Target, a copper chaperone from Actinomycetes: MSETRLYTVTGMTCGHCEAAVRSELTEVVGIESVSVSAESGALTVDIAEGVDLADQTIYNAVDEAGYSAERVR

Starting nanobody binder, numbered sequentially along its chain: EVQLVESGGGLVQPGGSLRLSCAASGRTFSLLAMGWFRQAPGKGRELVASIRLIGGRTYYPDSVEGRFTISRDNAKRMVYLQMNSLRAEDTAVYYCAAQQLIGGSRPIIYWGQGTQVTVSS

Predicted starting complex, target first:
Amino acid sequence: MSETRLYTVTGMTCGHCEAAVRSELTEVVGIESVSVSAESGALTVDIAEGVDLADQTIYNAVDEAGYSAERVR
Amino acid sequence: EVQLVESGGGLVQPGGSLRLSCAASGRTFSLLAMGWFRQAPGKGRELVASIRLIGGRTYYPDSVEGRFTISRDNAKRMVYLQMNSLRAEDTAVYYCAAQQLIGGSRPIIYWGQGTQVTVSS
């Protein structure tokens, strides 16, 4: 069963920011889907069935894009 | 389709070293990243190392940092995992994995068959 996680991303101001976050996260092995909104700061990540990814993996990817994430649920 | 084949697993004593290899074949030209996962019985597949195929940036969780090293061949079709200072808790089936984008935005993940690593005295 896949897992869906919600994060809040701070520092995004435009659609180009969304693309940077998406690009970094889609290169994380084990992530099946990324939905991000600069307008709301919402980041939704779907993790492949049977895969156990630490939140730190997502935090690192968002940080590489130039922003900060915090897990909501 | 991409096919991944692991090799190099085996039985090793605590404190020992082992090197895993992963050969990728098929439509590999659009792979974004490769990595190693491990799975102990009754648990999920835990990421233990990954490498971005453009730029070569690596990631390790704390549980293996300083002990495991991921590297790739210059041809970018082979990926290795050097495992040093092995402990009993490293015992697991190790899987090679690769991530590719479909249509520029939809990730798909490929898995190898797995290779057993057993750390026991």

Every structure and outcome here is a computed prediction, and no binding was measured.

## Variant 1

Should Gln99→Tyr go into the affinity-maturation round?

Prediction: No; it seems to undermine binding severely. The binder's Gln99, in CDR3, hydrogen-bonds to the backbone of target Thr26, Val28, Gly30 and Ile31 and rests against Val29. With tyrosine, no reliable complex emerges. The ring is probably too bulky to fit where a slim amide reaches the backbone.

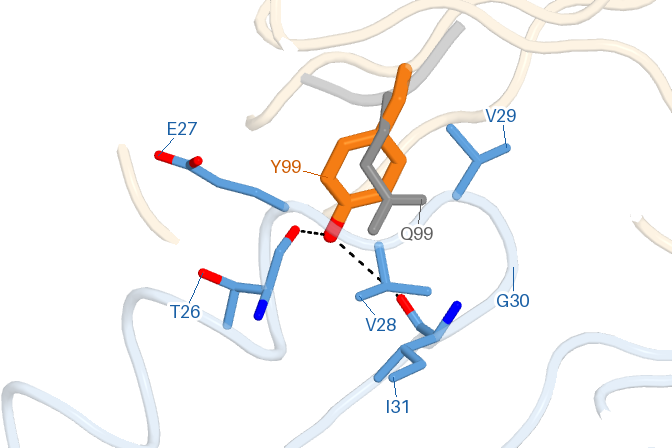
Gln99→Tyr beside target Thr26 through Ile31, with the old side chain gray, the new one orange and target residues blue. The close-ups each come from a single predicted structure, whose polar contacts are dashed; some don't hold up in repeat predictions, and the text doesn't count them.

## Variant 2

True or false: Ser105→Asn would cost the binder some of its binding.

Prediction: False; binding is about the same. Neither side chain at this CDR3 position touches the target consistently, which may explain why the polar swap matters little. Serine stays.

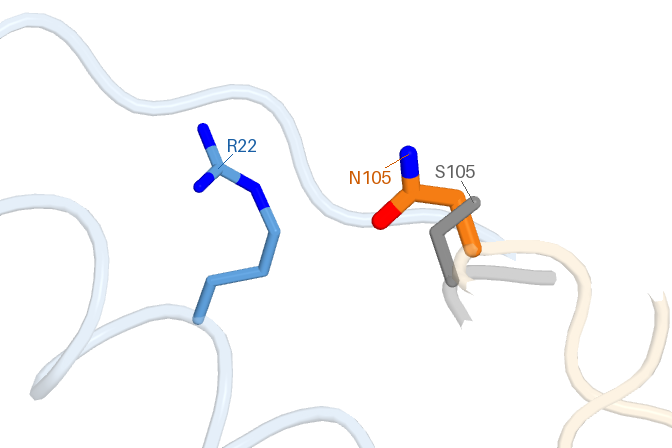
Ser105→Asn near target Arg22.

## Variant 3

Is the Gly35→Asp variant affinity-enhancing, affinity-reducing or neutral?

Prediction: Strongly affinity-reducing. The binder's Gly35, in CDR1, only grazes target Val29, and with aspartate the model finds no dependable binding position. A charged group beside that hydrophobic valine probably lacks both room and water.

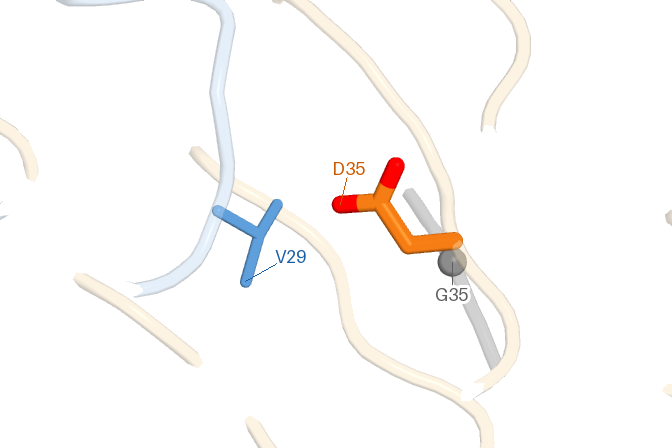
Gly35→Asp beside target Val29.

## Variant 4

How should the Ile109→Phe variant rank against the running best?

Prediction: Below it. The binder's Ile109, in CDR3, lies against Gly30 in a target loop, whereas phenylalanine leaves the complex uncertain. Glycine lets a neighbor approach its backbone closely, and a rigid ring may be too large for that fit.

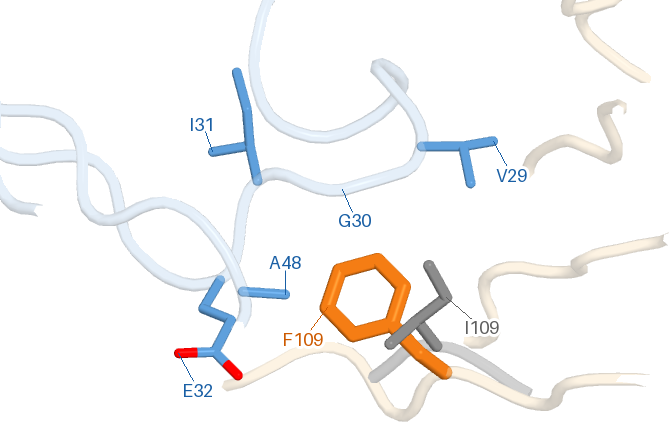
Ile109→Phe near target Val29 through Glu32 and Ala48.

## Variant 5

Does Arg57→Phe belong in the affinity-maturation round?

Prediction: No; it appears to weaken binding. The binder's Arg57, in CDR2, forms salt bridges with the target's helical Glu24 and Glu64. Phenylalanine merely brushes Glu64, and the loss of charge pairing is the likely cost. The starting design remains the running best.

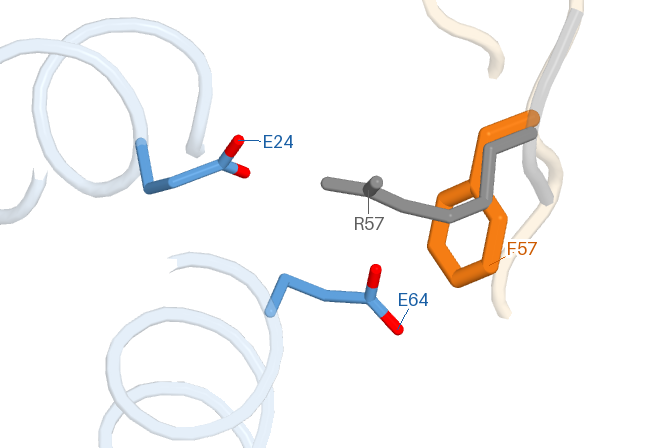
Arg57→Phe with target Glu24 and Glu64.

## Variant 6

True or false: Gly104→Asp would cost the binder some affinity.

Prediction: False; it gains affinity and becomes the running best. Neither residue at this CDR3 position holds a lasting contact, although the binder's Leu32 now meets target Thr26. Replacing glycine might restrain the loop, but the contacts do not establish a cause.

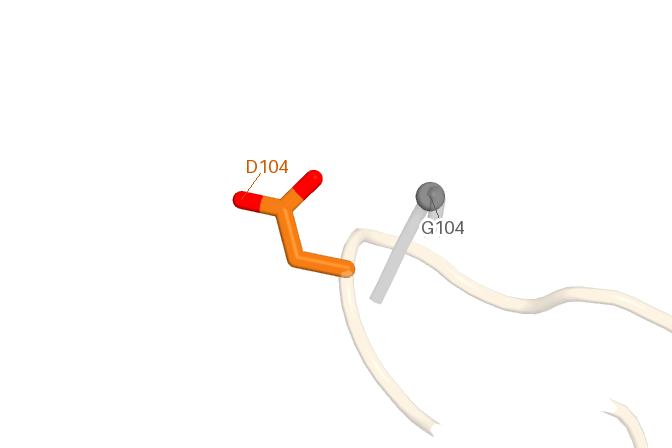
Gly104→Asp, with no target residue near enough to draw.

## Variant 7

Classify the variant combining Tyr59→Arg and Pro107→Leu as affinity-enhancing, affinity-reducing or neutral.

Prediction: Affinity-enhancing, and both substitutions join the running best. In CDR2, Tyr59 hydrogen-bonds to target Thr57 and touches Asn60; arginine instead forms a salt bridge with Glu24. In CDR3, Pro107 touches target Glu32, while leucine also reaches Thr26 and Ile31 and makes a backbone hydrogen bond with Glu32. Unlike proline, leucine has a backbone NH to offer a strand.

The binder's Asp104 and Ser105 now meet target Arg22, the aspartate through a salt bridge. Binder Arg52 releases target Glu24, and binder Leu47 leaves target Leu53. Neither substitution can be credited alone.

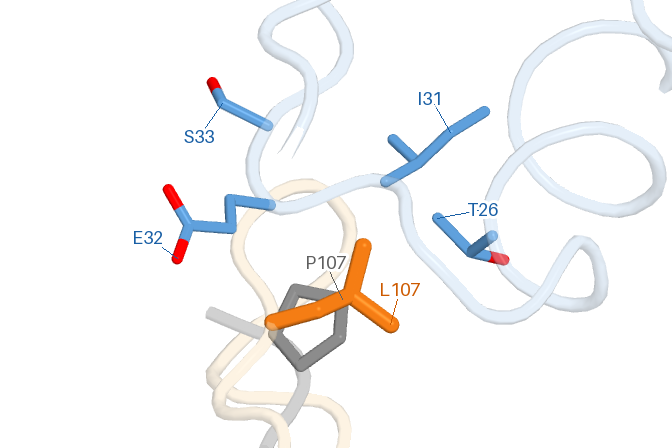
Pro107→Leu with target Thr26, Ile31, Glu32 and Ser33.

## Variant 8

Where does Asp104→Thr with Ile109→Val rank against the running best?

Prediction: Below it. Threonine loses the aspartate's packing and salt bridge with target Arg22, and binder Ser105 also leaves that arginine. Valine keeps the contact with target Gly30, and binder Gln99 regains a hydrogen bond to target Ile31. Disengaging from Arg22 may be responsible, though the smaller valine could contribute.

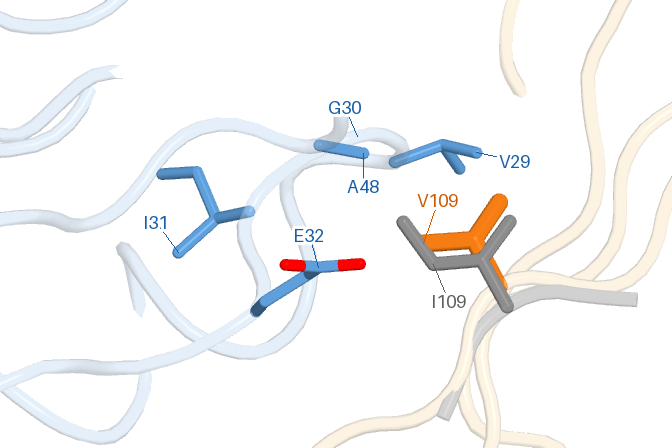
Ile109→Val near target Val29 through Glu32 and Ala48.

## Variant 9

Should Leu32→Phe with Leu107→Tyr go forward into affinity maturation?

Prediction: No; the pair seems to weaken binding greatly. At CDR1 position 32, phenylalanine keeps target Thr26 but loses Glu27. Tyr107 retains the leucine's contacts, adding target Ser33 and a hydrogen bond to Thr26.

Other contacts appear, from binder Arg59 to target Glu27 and binder Ser105 to target Val34, but binder Leu101 leaves Thr26 and binder Asp104 leaves Arg22. Two rings around Thr26 may displace their neighbors, so added contacts need not mean a better fit.

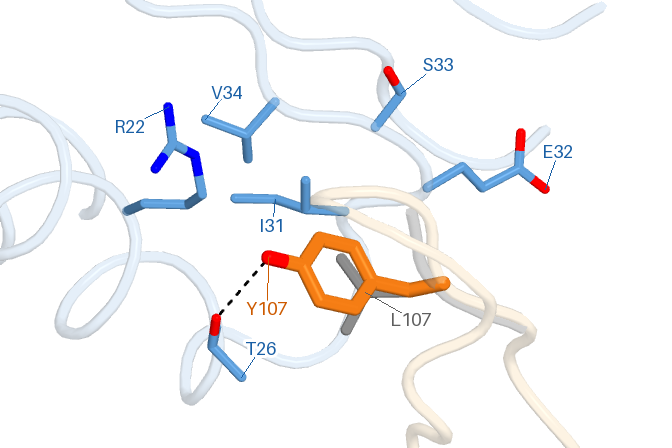
Leu107→Tyr with target Arg22, Thr26 and Ile31 through Val34.

## Variant 10

True or false: Ser50→Thr with Gln99→Arg would cost the binder some of its binding.

Prediction: True, and the loss is large. The binder's Ser50, in CDR2, skims target Val29, while Gln99 hydrogen-bonds to the backbone around it. The variant yields no trustworthy complex. Arginine, like tyrosine, may overfill position 99, although threonine's added methyl could also interfere.

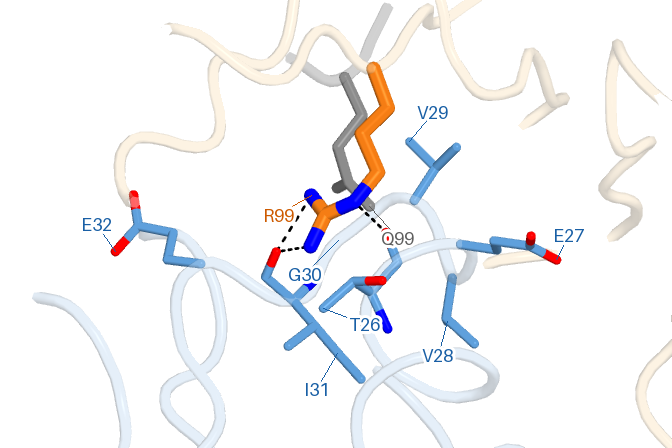
Gln99→Arg beside target Thr26 through Glu32.

## Variant 11

Is Gln99→Asn affinity-enhancing, affinity-reducing or neutral?

Prediction: Affinity-enhancing, making this the running best. The shorter amide keeps the hydrogen bond to target Thr26's backbone but gives up those to Val28 and Gly30, along with the Val29 contact. Binder Leu47 returns to target Leu53, binder Arg59 reaches target Ala61, and binder Ser105 leaves target Arg22.

Since both larger replacements fare poorly, space at position 99 seems tight. Asparagine may let the surrounding surfaces settle together better.

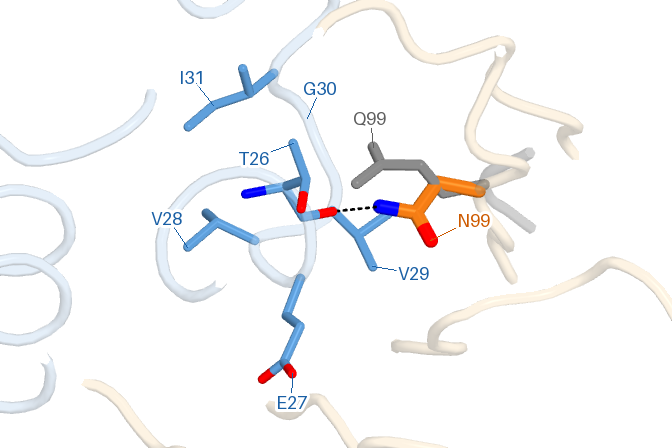
Gln99→Asn beside target Thr26 through Ile31.

## Variant 12

How should Arg57→Asn with Ala97→Leu rank against the running best?

Prediction: Far below it. Short, neutral asparagine loses the salt bridges to target Glu24 and Glu64. In CDR3, leucine presses on target Val29, which alanine only grazes. The binder's Ala33, Arg52 and Ser105 gain contacts with target Glu27, Glu24 and Arg22, respectively, while its Leu47 and Arg59 lose Leu53 and Ala61. The missing charge echoes Arg57→Phe, and crowding at Val29 may add to the damage.

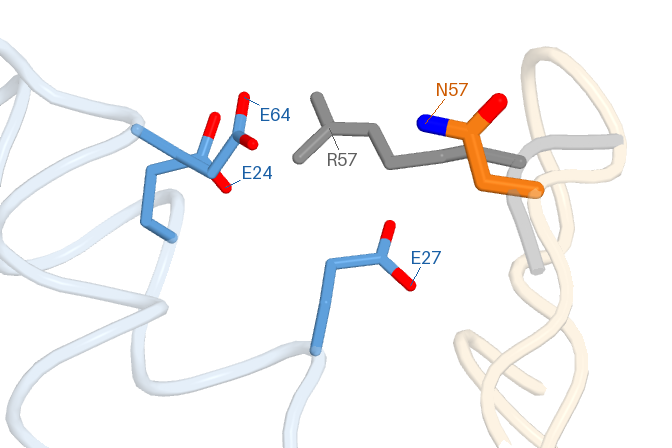
Arg57→Asn with target Glu24, Glu27 and Glu64.

## Variant 13

Should Ala33→Trp with Leu101→Ser enter the affinity-maturation round?

Prediction: No; binding appears much weaker. In CDR1, Ala33 lightly touches target Glu27 and Val29, whereas tryptophan leans on Val29. In CDR3, serine drops the leucine's contact with target Thr26. Binder Ser105 gains target Val34, but the binder's Leu32, Leu47 and Arg57 lose Thr26, Leu53 and the Glu64 salt bridge, respectively. Tryptophan's bulk, the reduced cover over Thr26, or both could be responsible.

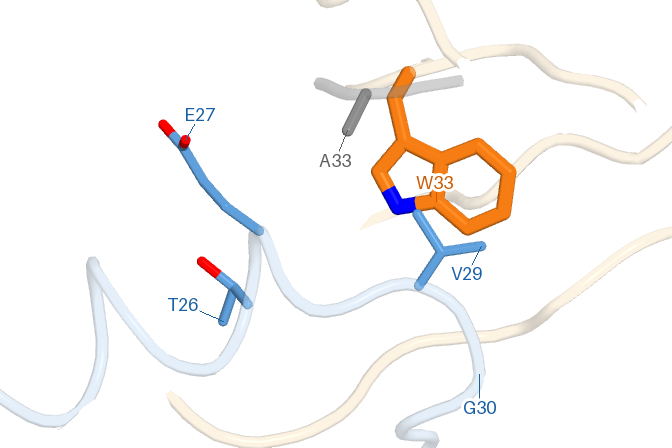
Ala33→Trp near target Thr26, Glu27, Val29 and Gly30.

## Variant 14

True or false: Gly35→Asp with Arg52→Val would cost the binder some affinity.

Prediction: True; much of it is lost, and no reliable complex forms. Aspartate again puts a charge near target Val29, and valine cannot reproduce the salt bridge from Arg52, in CDR2, to target Glu27. Gly35→Asp is highly disruptive alone, so this says little about position 52.

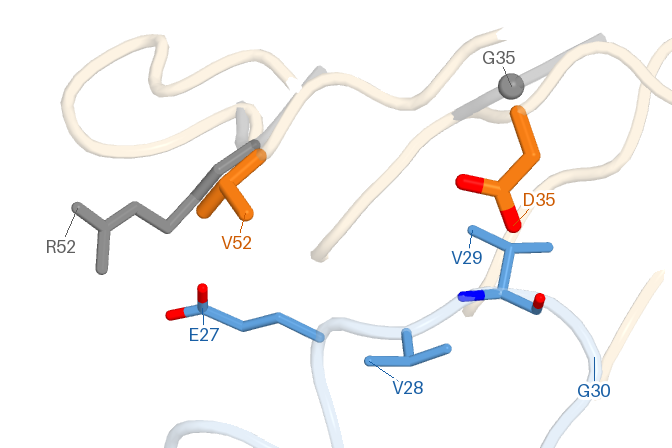
Arg52→Val and Gly35→Asp laid onto the earlier design's pose, with target Glu27 through Gly30.

## Variant 15

Classify Asp104→Tyr as affinity-enhancing, affinity-reducing or neutral.

Prediction: Neutral, so aspartate stays. Tyrosine loses the salt bridge but still lies against target Arg22, as aromatic rings often do with arginine. Negative charge therefore seems dispensable here. Maintaining contact may matter more, since the weaker Thr104 variant loses it entirely.

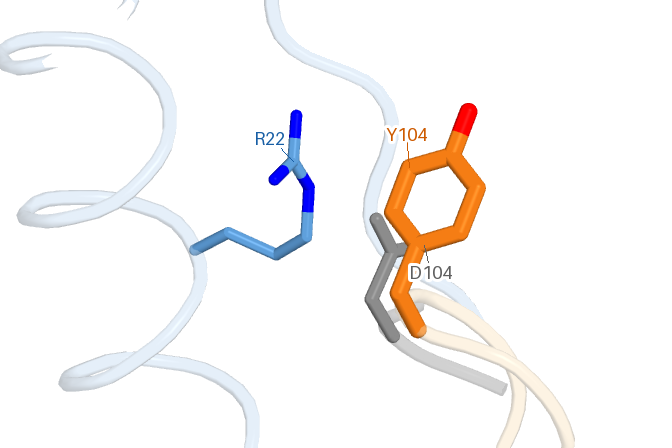
Asp104→Tyr beside target Arg22.

## Variant 16

Where does Ala33→Leu rank against the running best?

Prediction: About level, and alanine stays. Leucine turns light touches on target Glu27 and Val29 into fuller packing, and binder Ile109 reaches target Glu32. However, binder Leu47 leaves target Leu53, binder Arg52 packs less on Glu27, and binder Arg57 loses its Glu64 salt bridge. These gains and losses may cancel.

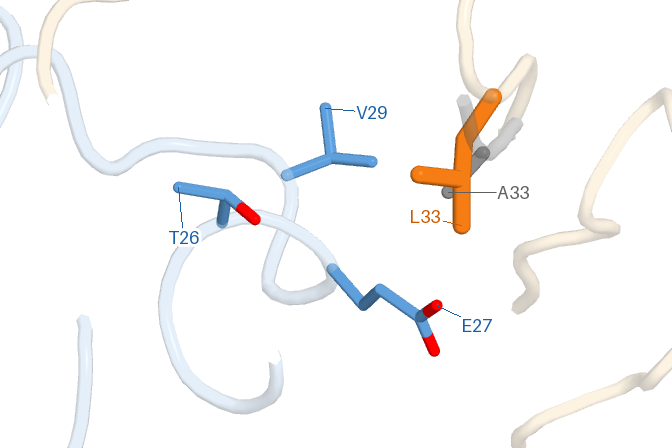
Ala33→Leu with target Thr26, Glu27 and Val29.

## What the predictions favor

The overall best is variant 11, carrying Tyr59→Arg, Gln99→Asn, Gly104→Asp and Pro107→Leu. It has a confidently modeled interface and is predicted to bind far better than the start.

Its sequence: EVQLVESGGGLVQPGGSLRLSCAASGRTFSLLAMGWFRQAPGKGRELVASIRLIGGRTRYPDSVEGRFTISRDNAKRMVYLQMNSLRAEDTAVYYCAANQLIGDSRLIIYWGQGTQVTVSS

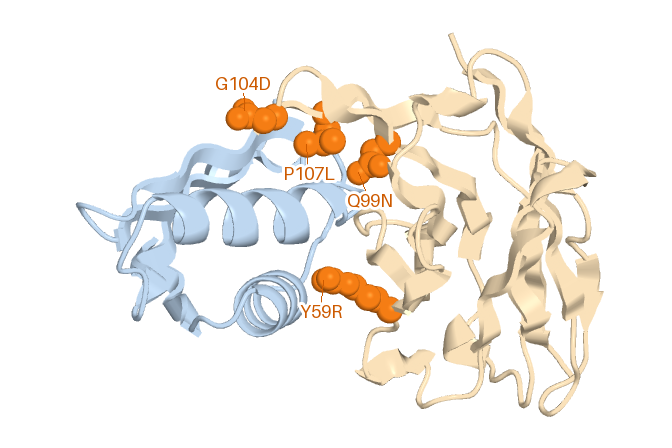
The final complex, with the target pale blue, the binder pale orange and side chains that differ from the start as orange spheres.

The predictions favor positive charge facing the target's acidic helices: binder Arg52 pairs with Glu27, Arg57 with Glu24 and Glu64, and Arg59 with Glu24. Target Thr26 takes a compact amide at binder position 99 and leucines at 32, 101 and 107. Binder Leu107 and Ser105 also hydrogen-bond, backbone to backbone, with target strand residues Glu32 and Val34, while position 104 can meet target Arg22 with aspartate or tyrosine.

The target's loops sit against binder Ile109 at Gly30 and against the framework, where Phe37, Leu47 and Trp111 cover target Val29, Val51 and Leu53 between them. Binder Arg45 adds backbone hydrogen bonds to target Gly50 and Asp52. These framework positions are untested.

The predictions argue against aspartate at binder position 35, bulky residues at 99 or 109, and removing the charge at 57. Paired substitutions also caution against rings at both 32 and 107, and against further crowding target Val29, although leucine at binder position 33 is tolerated.